# Reshaping a minibinder against the S23 ribosomal protein

The surface this binder covered on the bacterial S23 ribosomal protein was mostly helical, a mix of aromatic, aliphatic and charged side chains. The binder, 88 residues long, met it mainly with its second and third helices.

Target sequence: MQDVKIESFEDLRVWQAGIQLVKQIYLVSREGELGRDFGLKDQLRRAAVSIPTNIAEGFERRSRKEYVNFLNIAKGSAGEVRSLLRVALEIGYLNEPTYSQLSDQVVGISKMLFKQIESLNANL

Starting binder: SIKKAIKRARKLAREIKDTRARAQLLIYIYLLREAVSKGLSDESADEFLDEAKKVIKVAKNSDPENSKKYKSLLAELKFIEAFIDSLQ

Predicted starting complex, target first:
Amino acid sequence: MQDVKIESFEDLRVWQAGIQLVKQIYLVSREGELGRDFGLKDQLRRAAVSIPTNIAEGFERRSRKEYVNFLNIAKGSAGEVRSLLRVALEIGYLNEPTYSQLSDQVVGISKMLFKQIESLNANL
Amino acid sequence: SIKKAIKRARKLAREIKDTRARAQLLIYIYLLREAVSKGLSDESADEFLDEAKKVIKVAKNSDPENSKKYKSLLAELKFIEAFIDSLQ
């Protein structure tokens, strides 16, 4: 957790984790069978980008309740990424090691979002 | 220079009042900056430029009040794109 220097959503660890996931999703979806399935590629990329997008949008809201609402949307987007990664695994677009690495990143982000939401709700 | 253009793009994006468009643009500009810092032959830079341009296209249609800012931002992205293309 960053100290007194959180002045932008870019300073949030959960946002930074979301960015790293987006980078990995773009890398694994650029080529191969996944890269040639434009529909699934686009869905996966959009879901991944939605995670840091909603964190950022919520951070800039004026109320704690609105921030929690956006964090819940980001958590839903993390769920969507997990689902689409599993689809990609099941149809043979991802190998097991790649799937496991990305799935673990997304689960980590979901845990961070849950903890942040829990903390914000405790102060209502 | 390309670094200055990226810095100007980030400044313009921060001034956009549409919070969703601003958040998306700042994400793609951040990713673009990182891709550029790792090397200009990185295919990721082109992909993030394309994504940012898509965001501008959609946001401009629903946010005409910021039309000048979107035009200026698009100009910076096109400059960055042309610079990267000239090195390839």

All structures were computed, and each swap's effect was inferred from a model's assessment of the interface, with nothing measured. Every round modified the template, meaning the best design so far, and was compared with it.

## Round 1: R20S/K38D

Binder R20 lay against target T53 and formed a salt bridge with E57, while binder K38 sat near the like-charged target K23. The calculation disfavored the pair, and the template stayed. S20 offered E57 only a backbone hydrogen bond, and D38 hardly reached K23. Aspartate may have been too short to exploit that positive charge.

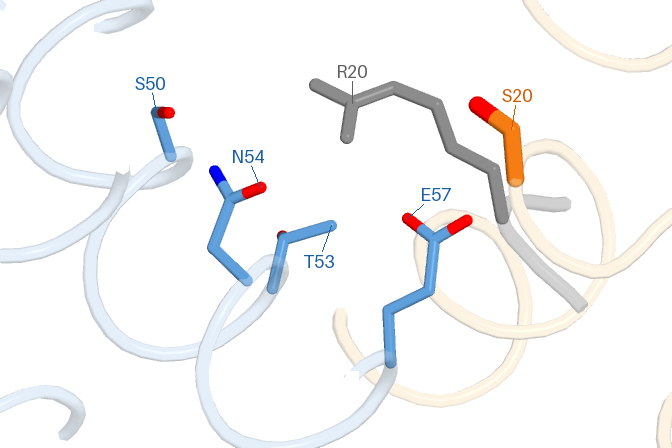
R20S beside target T53 and E57, with the old side chain gray, the new one orange and target residues blue. These views use one predicted model apiece and draw its polar contacts as dashes; a bond that most other predictions lack is treated as absent in the text.

## Round 2: R22Y/Y28F/E43N/F48R

Binder R22 paired with target E60, and binder Y28, E43 and F48 rested on target V49, R30 and Y26, respectively. This set was strongly disfavored and dropped. No reliable binding arrangement emerged, so the contacts could not say which swap mattered.

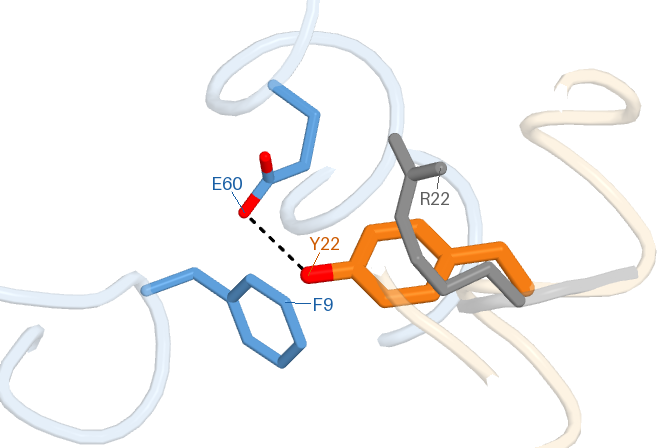
R22Y with target F9 and E60.

## Round 3: R14Q/I27L/E47N/E51R

Binder R14 grazed target S8, and binder I27 nestled among target W15, I19, P52 and T53. Binder E47 and E51 both touched target Y26, with E47 also bridging to R30 and R45. The calculation again preferred the template. L27 kept only target P52 and T53, and N47 lost both salt bridges. R51's new pairing with target D42 apparently did not compensate.

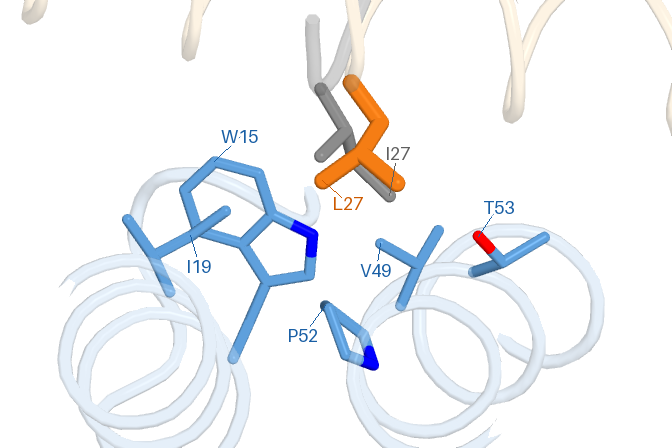
I27L among target W15, I19, V49, P52 and T53.

## Round 4: Y30A/E47D

Binder Y30 covered target W15 and I19, and binder E47 paired with target R30 and R45. These swaps were heavily disfavored and discarded. A30 scarcely touched W15, and D47 kept only the R45 salt bridge. Alanine probably left the hydrophobic patch too bare, though its effect was not isolated.

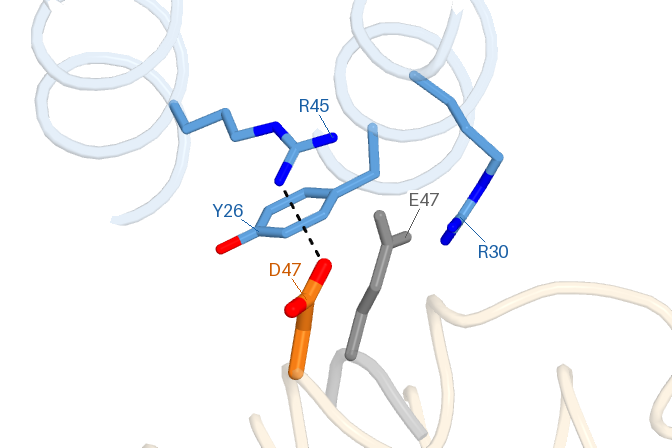
E47D near target Y26, R30 and R45.

## Round 5: E34N/E43D

Binder E34 formed a salt bridge with target K23, and binder E43 leaned on target R30. The calculation came down firmly against the variant, leaving the template intact. Both shorter side chains barely reached their partners, and binder E47 lost its bridge to R30. Giving up these contacts with nothing in return was the likely cost.

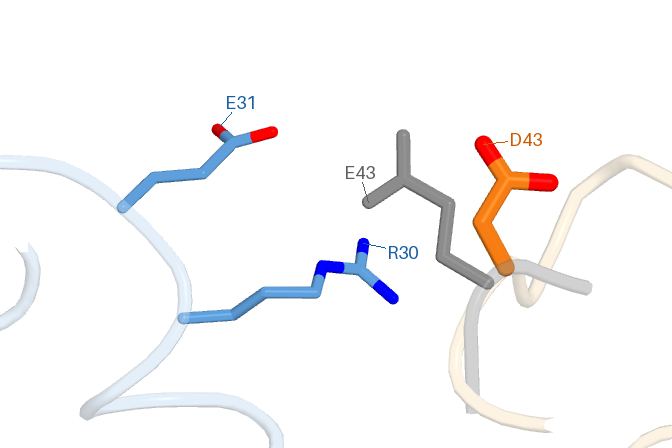
E43D beside target R30 and E31.

## Round 6: R10L/E47V

Binder R10 paired with target E10, and binder E47 with target R30 and R45. The result was disfavored and set aside. L10 made no lasting contact, although binder R14 took over the E10 bridge. V47 still touched target Y26 but could not pair with arginines, which may have been the greater loss.

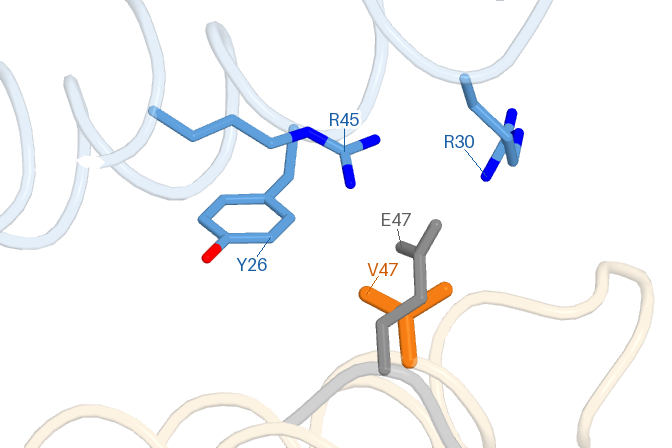
E47V with target Y26, R30 and R45.

## Round 7: Q24H/I27V

Binder Q24 rested on target T53, and binder I27 on target W15, I19, P52 and T53. The calculation favored this pair, and it became the template. The binder shifted: H24 added a hydrogen bond to target E57, while V27 traded target I19 for F9. The smaller hydrophobic side chain may have let the helix settle differently, but either swap could have been responsible.

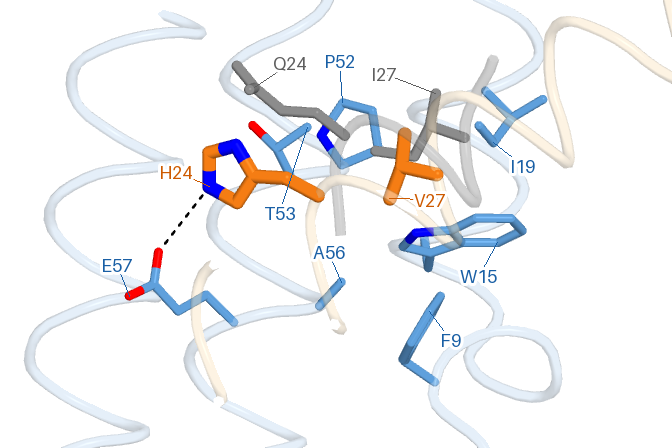
Q24H and I27V with target F9, W15, I19, P52, T53, A56 and E57.

## Round 8: E34L/S44L/E47D/E51D

Binder E34 bridged to target K23, and binder S44 touched target Y26. Binder E47 now paired only with target R45, and binder E51 brushed R46. The combination was favored, and all four swaps were carried forward.

The binder moved again. L44 lay across target Y26 and L27, D47 paired with both R30 and R45, and D51 hydrogen-bonded to Y26. This fuller grip around the tyrosine plausibly outweighed the bridge lost at L34. E47D had also appeared in round 4, so its value could not be judged apart from its companions.

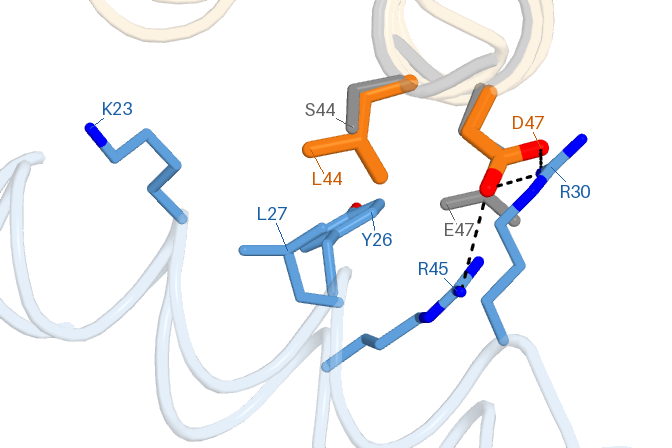
E47D and S44L with target K23, Y26, L27, R30 and R45, the old binder laid onto the new pose.

## Round 9: E43N/D47N

Binder E43 and D47 both formed salt bridges with target R30, and D47 also reached R45. Replacing them was sharply disfavored, so both stayed. N43 lost steady contact, and N47 merely rested on target Y26. Because asparagine resembles aspartate in size, the result pointed to a need for negative charge here.

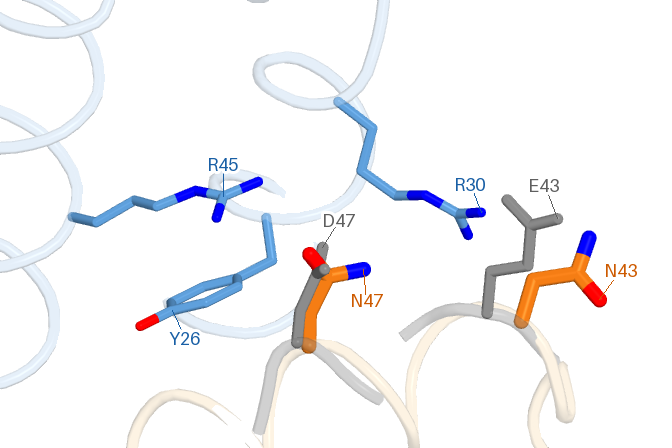
D47N and E43N facing target Y26, R30 and R45.

## Round 10: Y28F/K38E

Binder Y28 touched target V49 and hydrogen-bonded to Y26, while binder K38 still faced target K23. Favored by the calculation, this variant took over as the template. F28 kept the V49 contact without the hydrogen bond, and E38 formed a salt bridge with K23. Turning repulsion into attraction was the likeliest benefit, with glutamate spanning a gap that aspartate had not in round 1.

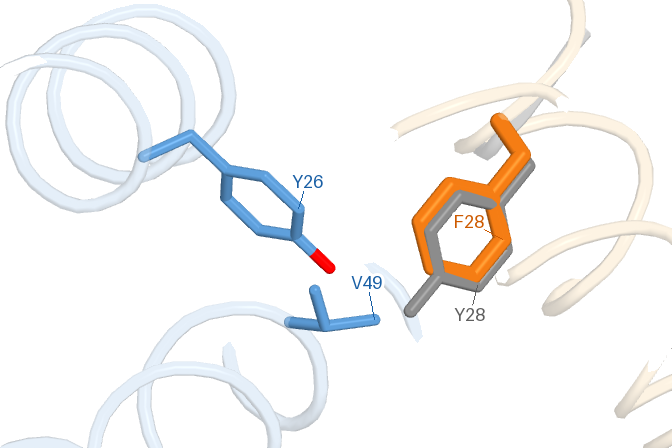
Y28F beside target Y26 and V49.

## Round 11: D47E/F48M

Binder D47 paired with target R30 and R45, and both it and binder F48 touched target Y26. The calculation was essentially indifferent, and the template was retained. E47 preserved both bridges and M48 still met Y26, suggesting that either acid and either hydrophobic side chain could serve.

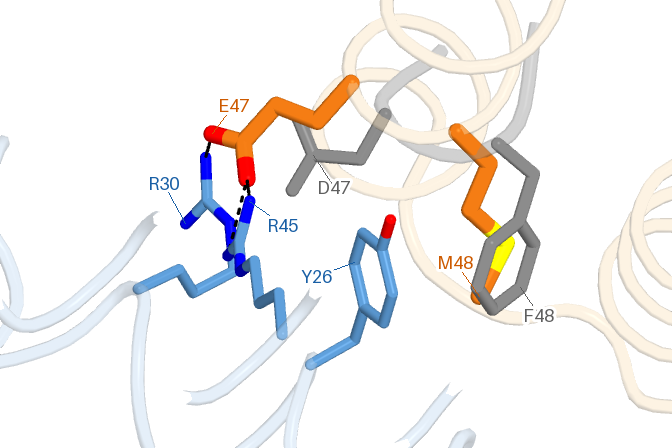
D47E and F48M with target Y26, R30 and R45.

## Round 12: V27T/E38K

Binder V27 sat against target W15, P52 and T53, and binder E38 paired with target K23. The calculation disfavored this variant by a wide margin, and neither swap was kept. T27 held only P52, and K38 had no stable partner. A hydroxyl in a largely nonpolar site and a lost salt bridge could both have contributed.

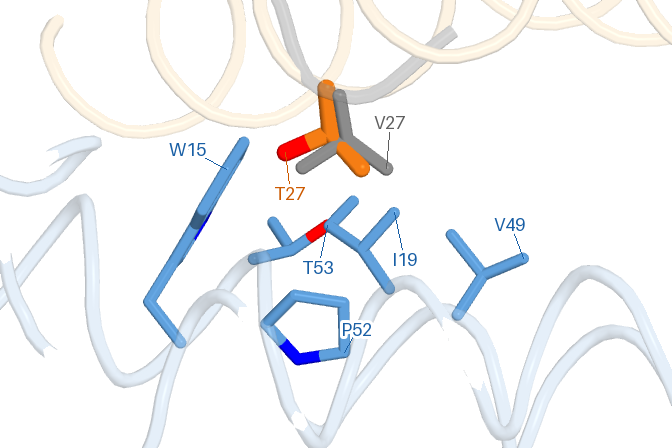
V27T among target W15, I19, V49, P52 and T53.

## Round 13: R20G/L34I

Binder R20 lay on target E57, and binder L34 skimmed target I19 and Q20. The swaps were neither favored nor disfavored, so the template stood. G20 made a backbone hydrogen bond to E57, binder T19 gained hydrogen bonds to target E57 and R61, and I34 remained peripheral. The arginine seemed dispensable in this template.

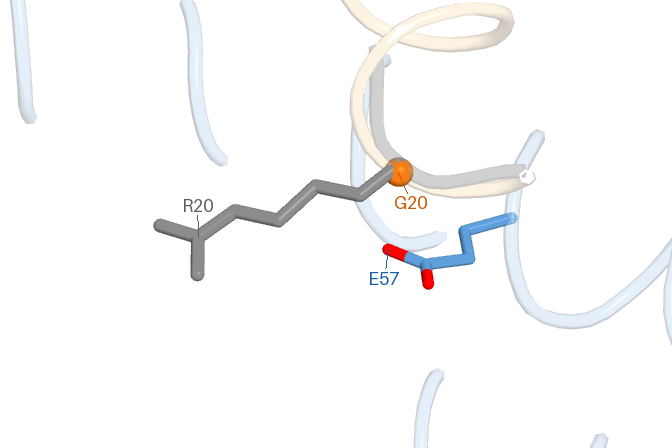
R20G next to target E57.

## Round 14: R10H/H24M/Y30K/L31K

Binder R10 paired with target E10, and binder H24 touched target T53. Binder Y30 covered target E10, W15 and I19, while binder L31 met target I19 and V22. The set was strongly disfavored and went no further. The model could not place the binder with confidence. Two lysines facing hydrophobic surface were a plausible cause, though no contacts confirmed it.

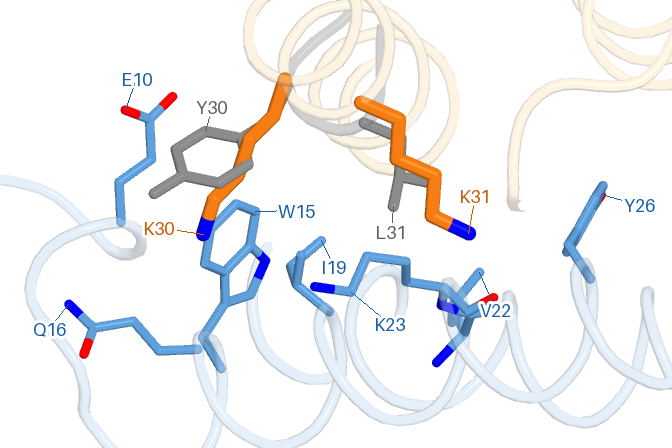
Y30K and L31K near target W15, I19 and V22, the variant laid onto the earlier design's pose.

## Round 15: Y30F/L34Y/E43K/L44N

Binder Y30 lay on target E10, W15 and I19, and binder L34 grazed I19 and Q20. Binder E43 contacted target R30, and binder L44 covered target Y26 and L27. The template remained the calculation's preference. F30 preserved its contacts and Y34 gained a hydrogen bond to Q20, but N44 lost target L27 and K43 put a positive charge against R30. Those two changes may have tipped the balance.

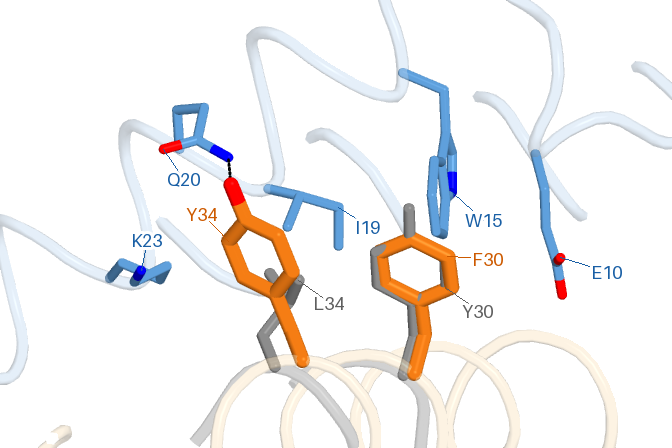
Y30F and L34Y with target E10, W15, I19, Q20 and K23.

## Round 16: T19L/Y30E

Binder T19 touched target E57, and binder Y30 rested on target E10, W15 and I19. The calculation favored the pair, and both swaps were adopted. L19 spread across target E57, E60 and R61, probably using their side-chain carbons as a packing surface. E30 still lay on W15 and I19, so a ring was apparently unnecessary, and binder R14 gained a bridge to target E10.

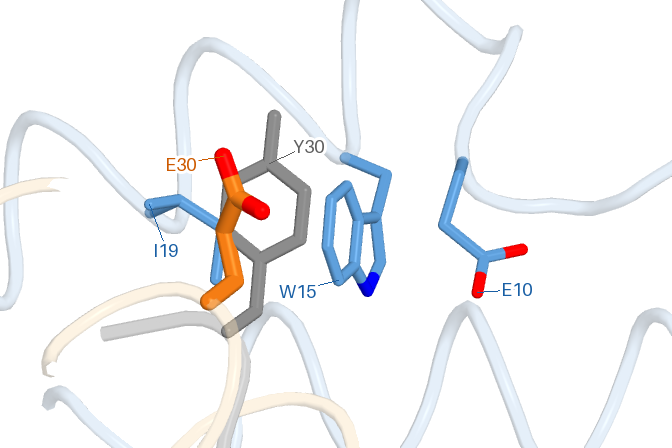
Y30E with target E10, W15 and I19.

## What this target wants

The round 16 design was the best overall, strongly favored over the start and with a confidently predicted interface.

Final binder: SIKKAIKRARKLAREIKDLRARAHLLVFIELLRLAVSEGLSDELADDFLDDAKKVIKVAKNSDPENSKKYKSLLAELKFIEAFIDSLQ

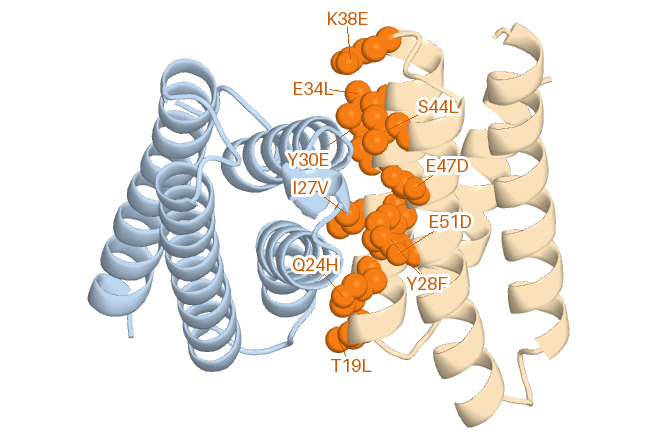
The final complex, target pale blue and binder pale orange, with side chains changed from the start as orange spheres.

Most swaps came in groups, so these preferences remain inferences. On the binder's second helix, the predictions favored hydrophobic packing: leucine at 19 against target E57, E60 and R61, valine at 27 by target P52 and T53, phenylalanine at 28 on target V49, and leucine at 31 by target V22. Binder H24 lay on target T53, and position 30 accepted tyrosine or glutamate over target W15 and I19.

On the third helix, they favored surrounding target Y26 with leucine at binder position 44, phenylalanine or methionine at 48, and a hydrogen-bonding aspartate at 51. Charge mattered nearby: glutamate at 38 for target K23, glutamate at 43 for target R30, and either acid at 47 for target R30 and R45. Binder R14 and R22 answered target E10 and E60.

Designs were disfavored when they neutralized binder position 47, shortened or reversed the acids at 38 and 43, put leucine or threonine at 27, or placed alanine at 30 or lysines at 30 and 31.